The target is an FkbM family methyltransferase from Pseudomonadota, and the sequence shown may be one domain of it.

Target sequence: MLDPGELVAPALLKIDVQGHEYEALEGAAGVLAGFEQVVVEVSFVELYEGQKLAGDVTALLHDAGFALAGVFNLRRARSGACLQADFLFERGGGGD

Starting binder, a nanobody numbered sequentially along its chain: QVQLQESGGGLVQAGGSLRLSCAASGRTDGLYRSGWFRQAPGKEREFVTAINWNGGPLNYADSVKGRFTISRDNAKNTAYLQMNSLKPEDTAVYYCAGVFRDASNPRLYYLYWGQGTQVTVSS

Structure prediction before any mutation:
Amino acid sequence: MLDPGELVAPALLKIDVQGHEYEALEGAAGVLAGFEQVVVEVSFVELYEGQKLAGDVTALLHDAGFALAGVFNLRRARSGACLQADFLFERGGGGD
Amino acid sequence: QVQLQESGGGLVQAGGSLRLSCAASGRTDGLYRSGWFRQAPGKEREFVTAINWNGGPLNYADSVKGRFTISRDNAKNTAYLQMNSLKPEDTAVYYCAGVFRDASNPRLYYLYWGQGTQVTVSS
Repeated sequence: MLDPGELVAPALLKIDVQGHEYEALEGAAGVLAGFEQVVVEVSFVELYEGQKLAGDVTALLHDAGFALAGVFNLRRARSGACLQADFLFERGGGGD
Repeated sequence: QVQLQESGGGLVQAGGSLRLSCAASGRTDGLYRSGWFRQAPGKEREFVTAINWNGGPLNYADSVKGRFTISRDNAKNTAYLQMNSLKPEDTAVYYCAGVFRDASNPRLYYLYWGQGTQVTVSS
């Protein structure tokens, strides 16, 4: 068991809430303390009524001190349109 | 599977006190951090406070400093929010959040939410 005051760096928080990613992160800065990376599945089109999209999630995490650092697992419709992807966010460069 | 259950909400007069509980059940051996959030009608969910499971409180929102205190009972896998000197603007649904470490990957954590408990402070 790790010391509760120490995260194993880089600590990664994964959000897996199926269409409620924005709401799960909204106001969450206090629980994000100490995490270097956040991985969240985002959508480029509404798959759930009222779902916030990739741009909204990105803006939210940017305001919390994170920047988009990677895009993985891109899923496309048969038409070629982008549907979803996993976004990796990392804390911005500045000192703590 | 992890579940978080809030309790202790209700109706209270301004100046009064309530104590909220957040009990974790299921697979609780990865519990790392607990937090409290609240959401008033028509507003975004806002952070109230958080505590590391084997440490002290992390911080408090400015609006509750000096009035609210977070604590924990590790034997019961329960976090508490003591709310004193309550004001009408504290009226909200209060949500417990829990951060759990993955069983296999020590660098991986998940965030879970409880269903919320209503706190109503009348003038």

Every structure and every outcome below is computed by a structure prediction model; none of it has been measured in an assay.

Trial 1: what happens when the starting design, which is the first current lead, takes V99Y and R107M, both in the third binding loop (CDR3)?

Result: A plain predicted loss, so the current lead stays as it is. In the lead, V99 rests against the target's F35. R107 lies along V8 and P10, its side chain H-bonds to the backbone of P10, and its own backbone pairs with that of L12. The model finds no reliable placement for the variant. Methionine cannot offer arginine's H-bonds, which may contribute, but V99Y changes at the same time.

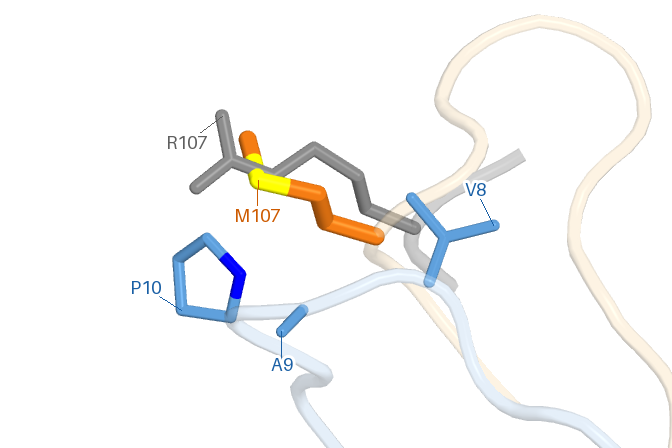
R107M in close-up, with the target's V8, A9 and P10; the old side chain is gray, the new one orange and the target's residues blue. The close-ups each come from a single predicted structure, whose polar contacts are dashed; a bond that most other predictions lack is treated as absent in the text.

Trial 2: what do N54L, in the second binding loop (CDR2), and Y109Q, in CDR3, do to the current lead?

Result: This pair brings a large predicted loss and is dropped. N54 touches the target's P4. Y109 sits against L7 and F35, while its backbone H-bonds with the backbones of L12 and K14. With both swaps in place, the modelled pose is no longer trustworthy. Glutamine is polar and has no ring to set against L7 and F35, a likely part of the problem, though N54L is not ruled out.

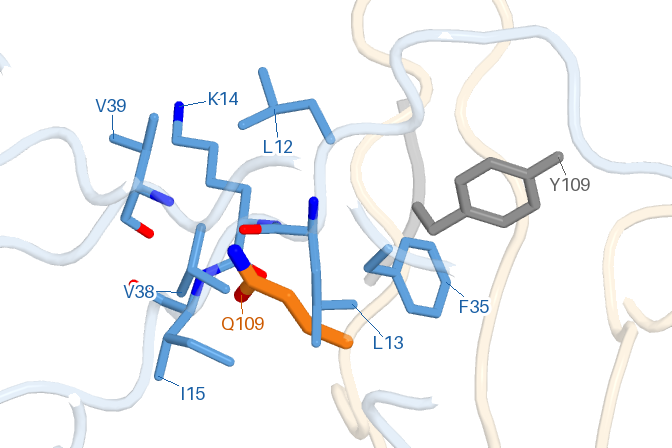
Y109Q, laid onto the earlier design's pose, near the target's L12, K14, I15 and F35.

Trial 3: how does the current lead respond to A103D and S104G, neighbors in CDR3?

Result: The predicted loss is large, and neither swap is kept. A103 and S104 have no lasting contact with the target in the lead, and the variant gets no dependable pose. The contacts therefore don't explain the outcome. The swaps may disturb the loop itself, but nothing here shows that directly.

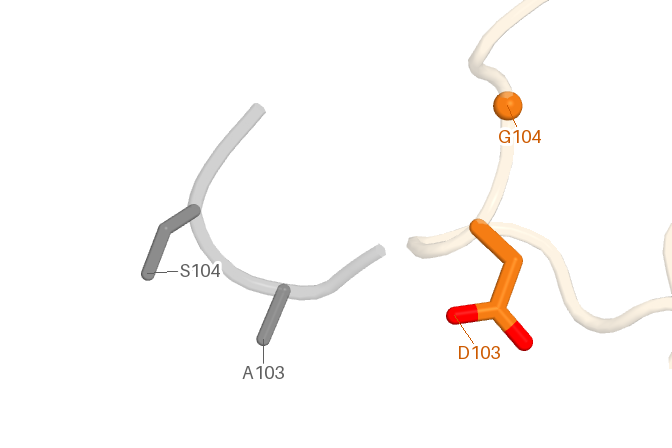
A103D and S104G, laid onto the earlier design's pose, with no target residue close enough to be drawn.

Trial 4: what do Y109F and L111Y, both in CDR3, change in the current lead?

Result: A predicted gain, and both swaps are carried forward. F109 keeps L7, F35 and the backbone H-bonds with the target's L12 and K14, and adds contact with L13. At 111, leucine touched only I15; tyrosine reaches L13, I15, A24 and V31, H-bonds through its side chain to the backbone of A24, and pairs backbone to backbone with K14 and D16. Elsewhere, the binder's E44 forms a salt bridge with the target's K52, while F37 trades G27, A28 and V31 for A24. The larger side chain at 111 plausibly helps, but the two swaps are not separated.

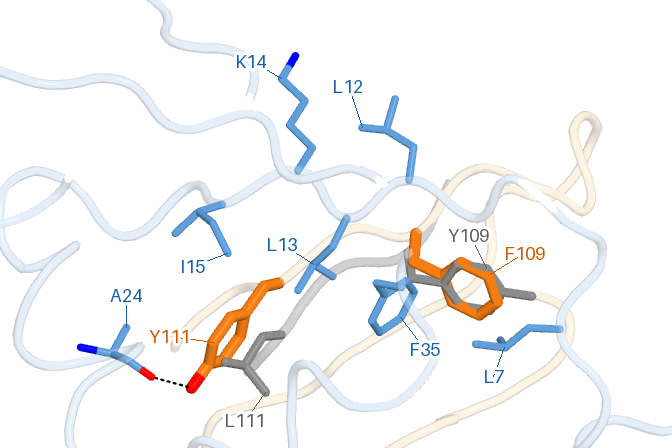
Y109F and L111Y in close-up, with the target's L7, L13, I15, A24 and F35.

Trial 5: what if the current lead takes R33K, in the first binding loop (CDR1), together with L108K and F109W in CDR3?

Result: Computed binding falls by a large margin, and the current lead stands. R33 H-bonds through its side chain to the backbones of the target's G30, V31 and A33; L108 packs against L12; F109 fits among L7, L13 and F35. None of this survives in a pose the model trusts. Putting lysine's charge at 108, beside greasy L12, is one plausible cause among three swaps.

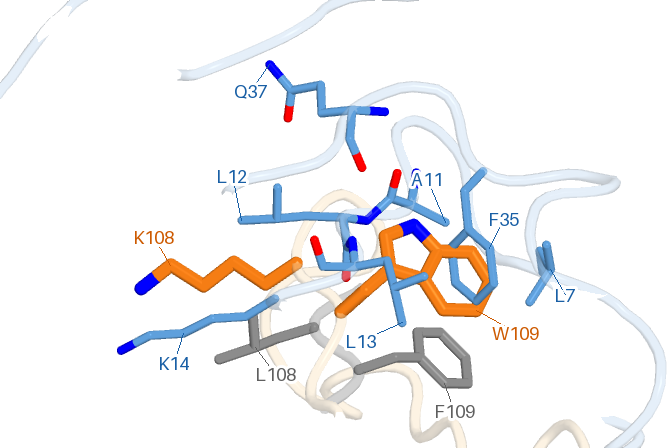
L108K and F109W, laid onto the earlier design's pose, near the target's L7, L12, L13 and F35.

Trial 6: can the current lead take Y32L in CDR1 along with N54R in CDR2?

Result: Another large predicted loss, with nothing carried forward. Y32 lies over the target's P4, G5, L7 and F35, whereas N54 has no lasting contact in this lead. The variant's placement is too uncertain to read. The contacts don't settle whether the lost tyrosine, the added arginine or the pairing is to blame.

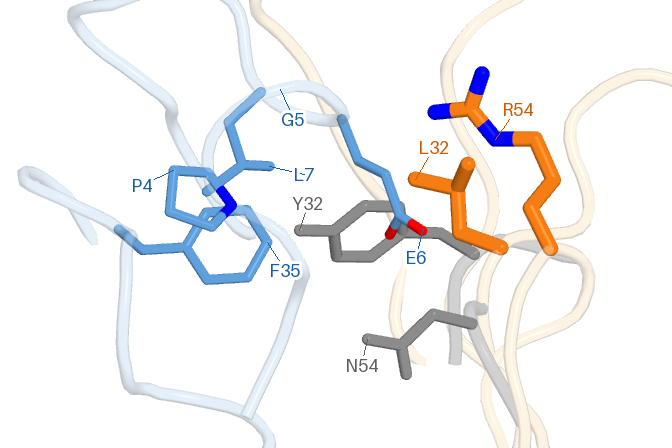
Y32L and N54R in close-up, with the target's P4, G5, L7 and F35.

Trial 7: what follows from W53K in CDR2 and Y110E in CDR3 on the current lead?

Result: The prediction drops far below the current lead, which remains. W53 covers the target's P4 and G5, and Y110 rests on K14; the model cannot place the variant with confidence. Glutamate's charge is opposite to that of K14, so charge alone gives no reason for Y110E to hurt. Losing tryptophan's broad ring is the likelier weakness, though the trial doesn't isolate it.

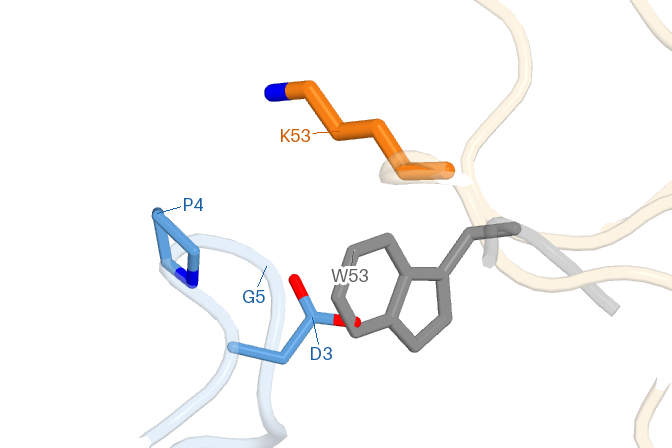
W53K in close-up, with the target's D3, P4 and G5.

Trial 8: what does the current lead do with Y32L in CDR1 and P106L in CDR3?

Result: There is a plain predicted loss, and both swaps are set aside. This time the pose can be read. L32 touches only the target's L2, where Y32 covered P4, G5, L7 and F35, and L106 gives up P106's contact with V8. R33 also loses its H-bonds to the backbones of V31 and A33. Those losses fit the outcome, despite small new contacts from F37 to G27 and from Y111 to A28.

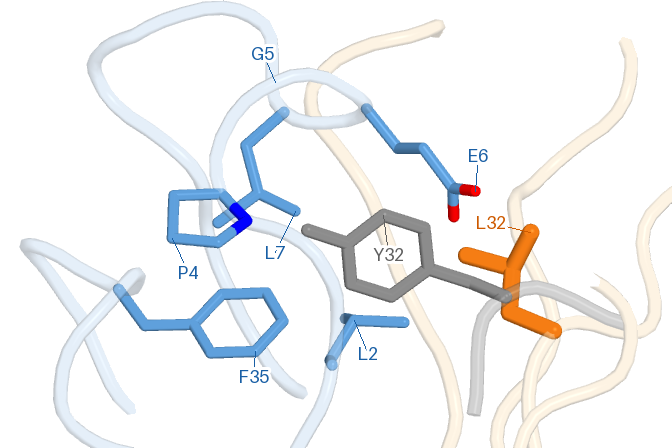
Y32L in close-up, with the target's L2, P4, G5, L7 and F35.

Trial 9: how does the current lead fare with R33M in CDR1 and L108M in CDR3?

Result: The pair earns a predicted gain and joins the current lead. M33 gives up arginine's H-bonds to the backbones of G30, V31 and A33 and packs on the target's A28 and V31 instead. M108 stays against L12, as leucine did. F37 now meets G27 and Y111 meets A28, while F47 leaves A28. An uncharged side chain may simply suit the nonpolar surroundings of 33 better, but L108M could share the credit.

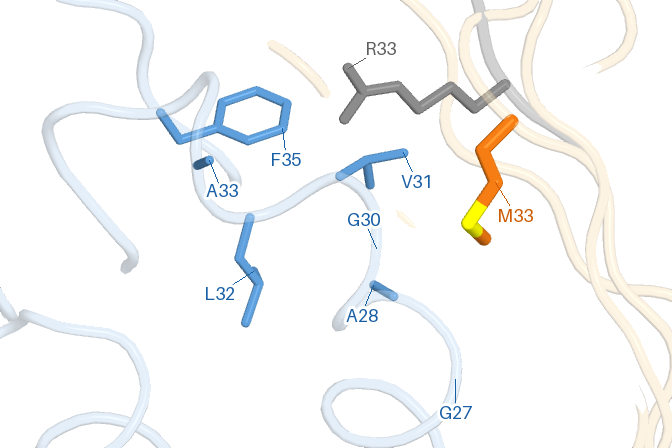
R33M in close-up, with the target's G27, A28, G30, V31 and A33.

Trial 10: what do L31V and Y32L in CDR1, plus Y111F in CDR3, do to the current lead?

Result: A further predicted gain, so all three swaps are carried forward. V31 touches the target's M1 and pairs its backbone with that of L2, where L31 had no lasting contact. L32 keeps tyrosine's whole set of neighbors: P4, L7, V31 and F35. F111 holds its backbone H-bond with K14 and packs on V17 and A24, but loses the backbone H-bond with D16 and tyrosine's side-chain H-bond to A24. The new contacts at 31 may outweigh those losses, though no swap is tested alone.

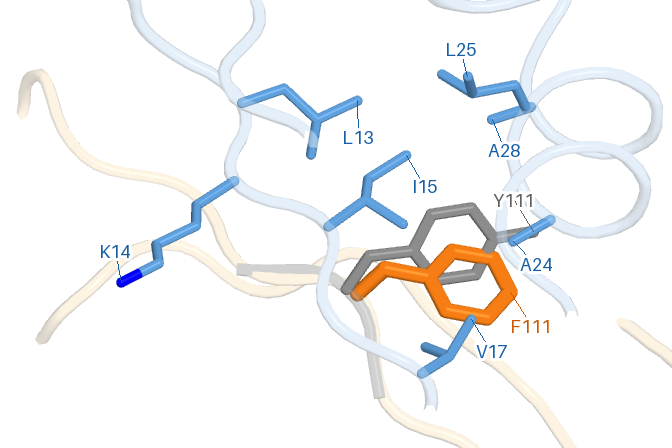
Y111F in close-up, with the target's K14, I15, V17, A24 and A28.

Trial 11: what happens when the current lead takes L32Y in CDR1 and Y110N in CDR3?

Result: Predicted binding improves again, and both swaps enter the current lead, returning 32 to its starting tyrosine. Y32 packs on the target's G5, L7, V31 and F35, gaining G5 and giving up P4. N110 makes only a marginal contact with K14, but M108 now packs there. R101's side chain gains H-bonds to the backbones of P4 and E6, while F109 lets go of L13. The added H-bonds of R101 fit the gain, although which swap brings them is unclear.

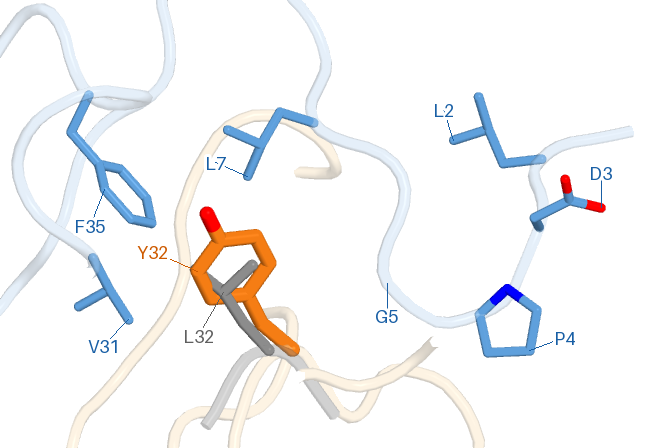
L32Y in close-up, with the target's P4, G5, L7, V31 and F35.

Trial 12: what is the effect of D29Y in CDR1 and F109D in CDR3 on the current lead?

Result: The model predicts a large loss, and the current lead is unchanged. D109 keeps the backbone H-bonds with the target's L12 and K14 and still touches F35, but loses L7. D29's marginal contact with P4 goes too, R45 leaves E23, and R101 loses its H-bonds to the backbones of D3 and P4. A charged aspartate is a poor match for greasy L7 and F35, which probably matters, though D29Y may add to the damage.

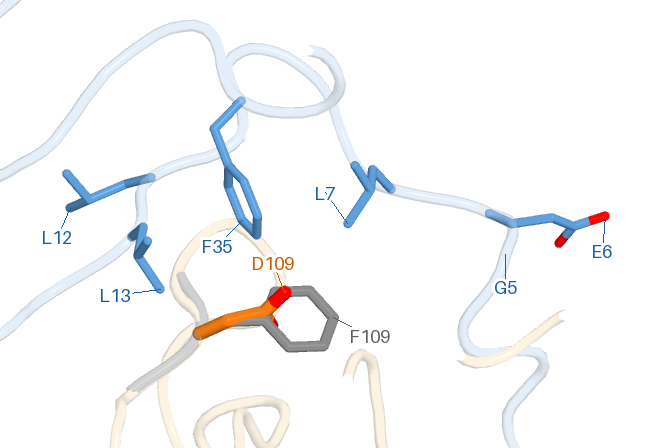
F109D in close-up, with the target's L7, L12, L13 and F35.

Trial 13: what if V31L in CDR1 is combined with F109Y and F111L in CDR3 on the current lead?

Result: All three are rejected after a large predicted loss, even though each restores a starting residue. In the lead, V31 pairs its backbone with that of the target's G5, F109 packs on L7 and F35, and F111 packs on I15, V17 and A24. The variant has no dependable pose. Leucine at 111 lacks phenylalanine's ring, a possible cause, but the contacts cannot divide the blame.

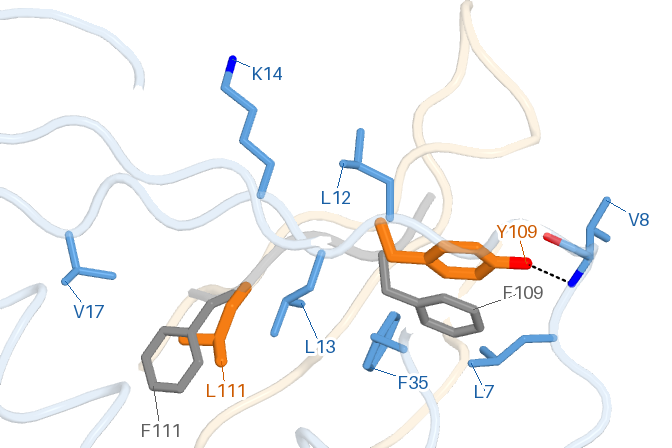
F109Y and F111L in close-up, with the target's L7, L12, K14, V17 and F35.

Trial 14: how does the current lead answer to F109L and F111L, both in CDR3?

Result: It is a large predicted loss, and both phenylalanines stay. F109 sits on the target's L7 and F35, F111 on I15, V17 and A24, and both have backbone H-bonds to the strand that includes K14. The model offers no placement it trusts for the double leucine. Leucine is greasy too, so the missing aromatic rings are the likelier issue, with the two positions untested apart.

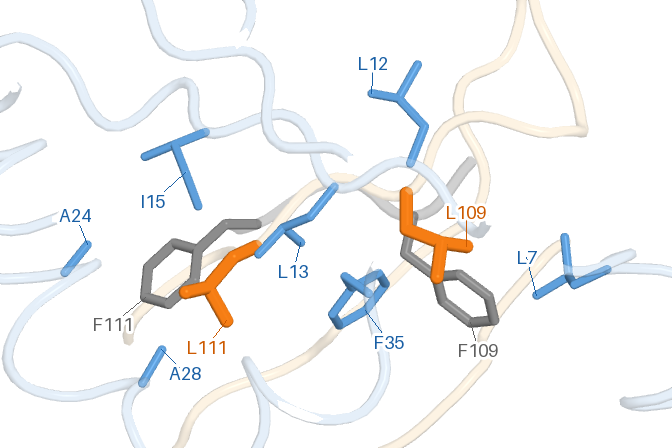
F109L and F111L in close-up, with the target's L7, L12, I15, A24 and F35.

Trial 15: what do D29G and Y32F in CDR1, with F111I in CDR3, do to the current lead?

Result: Far weaker binding is predicted, and the current lead holds. D29 only grazes the target's P4, Y32 covers G5, L7, V31 and F35, and F111 covers I15, V17 and A24. No reliable pose emerges. Y32F keeps the ring and removes only a hydroxyl, while F111I removes a ring altogether, so the latter looks the more disruptive, as an inference only.

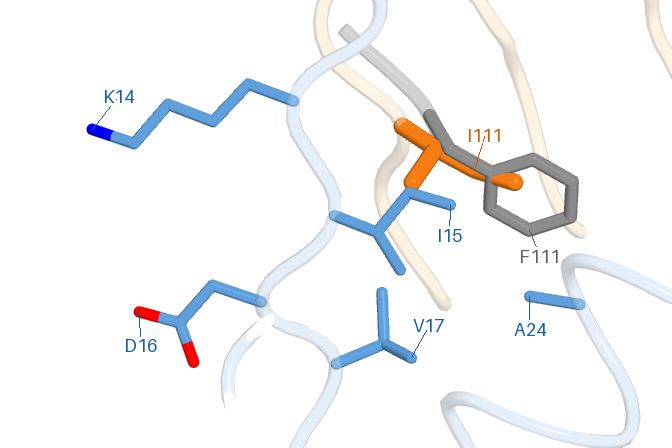
F111I in close-up, with the target's K14, I15, V17 and A24.

Trial 16: what comes of Y32K in CDR1 with F109L and F111G in CDR3 on the current lead?

Result: The computed outcome is a large loss, with no swap retained. The three side chains replaced are those that meet the target's G5, L7, V31 and F35 (from 32 and 109) and its I15, V17 and A24 (from 111). The variant cannot be placed with confidence. Glycine has no side chain to fill the space left by F111, and lysine brings charge to a largely greasy patch; either could contribute.

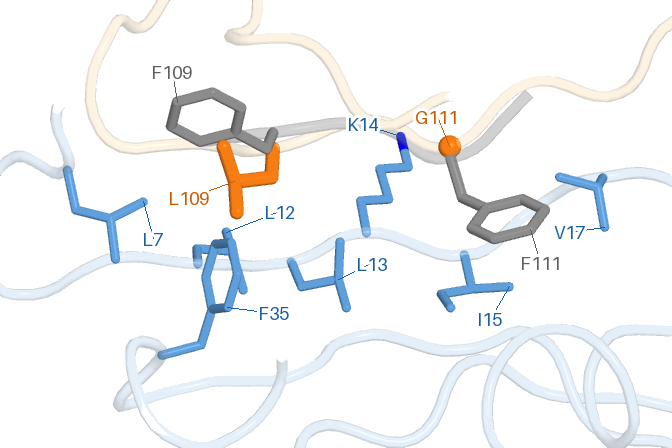
F109L and F111G, laid onto the earlier design's pose, near the target's L7, L12, K14, V17 and F35.

Trial 17: how does the current lead take V31W and Y32L in CDR1 together with R101V in CDR3?

Result: The swaps cost a great deal in the prediction and are discarded. The binder shifts on the target. W31 loses the backbone H-bond with G5 and only grazes L2, while L32 still packs on L2, P4, L7 and F35. V101 has no lasting contact, where R101's side chain H-bonded to the backbones of D3, P4 and E6. Valine's side chain cannot make such bonds, which probably counts, and R45 also loses E23.

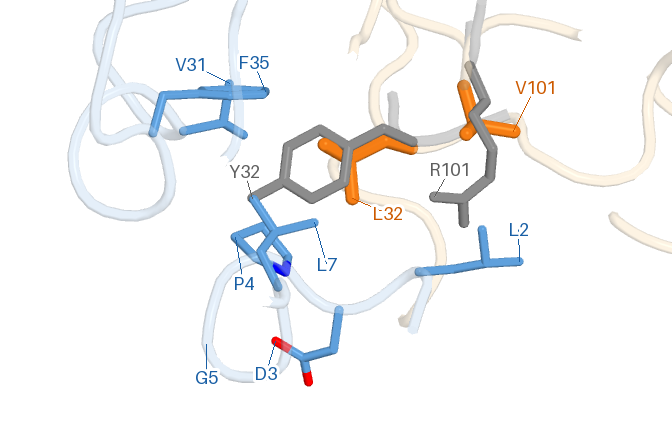
Y32L and R101V in close-up, with the target's D3, P4, L7, V31 and F35.

Trial 18: what do D29L and G30Y, side by side in CDR1, do to the current lead?

Result: A large loss is predicted, and the current lead keeps both residues. Y30 packs on the target's P4, which G30 barely met, so one contact actually grows. L29, however, has none, and R101 loses its H-bond to the backbone of P4. The bulk of tyrosine may crowd this spot, but the contacts only partly explain so large a drop.

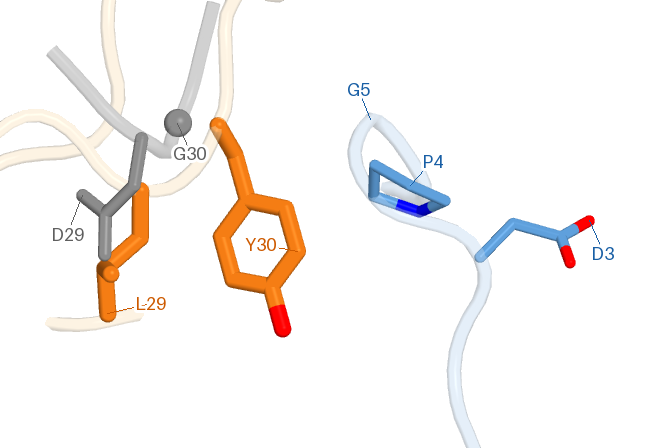
D29L and G30Y in close-up, with the target's D3, P4 and G5.

Trial 19: what is the result of Y32L in CDR1 with P106W and F111V in CDR3 on the current lead?

Result: Here too the predicted loss is large, and the lead is untouched. Y32 packs on the target's G5, L7, V31 and F35, P106 has slight contact with L2 and V8, and F111 packs on I15, V17 and A24. The model reaches no confident placement. Valine is smaller than phenylalanine and has no ring, a likely handicap at 111, but the other two swaps cloud the picture.

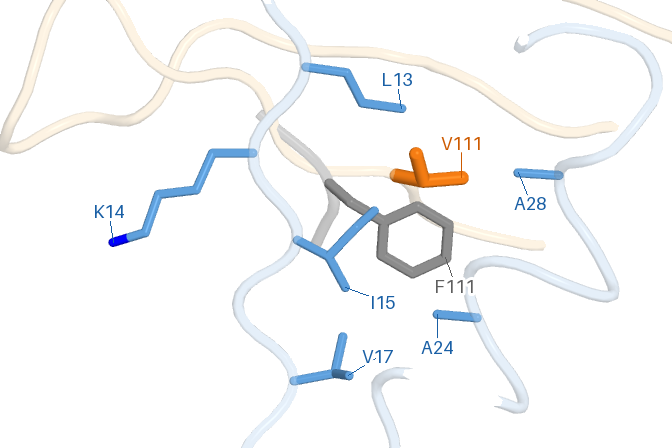
F111V in close-up, with the target's K14, I15, V17, A24 and A28.

Which design ends up best? It is the lead set in trial 11, a large predicted gain over the start. It differs from the start by L31V, R33M, L108M, Y109F, Y110N and L111F.

Final design: QVQLQESGGGLVQAGGSLRLSCAASGRTDGVYMSGWFRQAPGKEREFVTAINWNGGPLNYADSVKGRFTISRDNAKNTAYLQMNSLKPEDTAVYYCAGVFRDASNPRMFNFYWGQGTQVTVSS

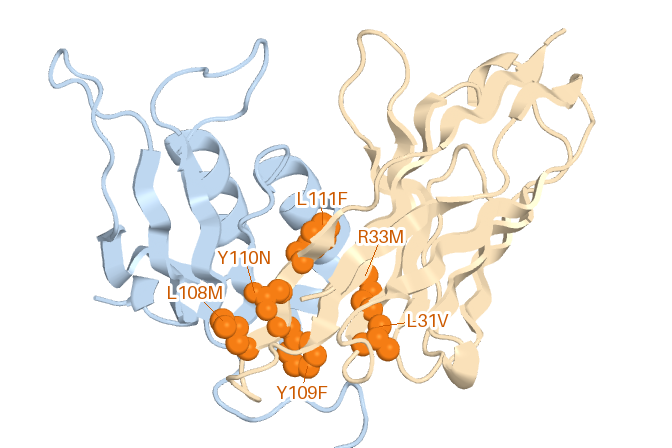
The whole final complex, with the target in pale blue, the binder in pale orange, and the side chains that differ from the start as orange spheres.

What does this target want from a binder? The predictions favor a CDR3 whose backbone pairs with the target's L12 and K14, with phenylalanine at 109 against L7 and F35 and at 111 against I15, V17 and A24. Tyrosine also served at both positions in earlier leads. Every other replacement tried at 109, and every non-aromatic one tried for F111, fell in a losing trial, though always with company.

Around the target's first loop, they favor tyrosine at 32, over G5, L7, V31 and F35. Leucine there was carried forward once but lost in other combinations. Valine at 31 offers a backbone H-bond to G5, tryptophan at 53 covers D3 and G5, and arginine at 101 H-bonds to the backbones of D3, P4 and E6. Arginine at 107 does the same for A9 while packing on V8, A9 and P10. Methionine suits 33, near V31, and 108, near L12 and K14. In the framework, E44 pairs with K52 and R45 sits by E23, but neither was tested.

What is best avoided? The predictions disfavor charge among the greasy contacts, such as aspartate at 109 or lysine at 32, 33 or 108. They also give no support to the changes tried at 29, 30, 54, 103, 104 and 106, even where contact is slight or absent. Since every trial combined swaps, these remain leanings rather than proven rules for single positions.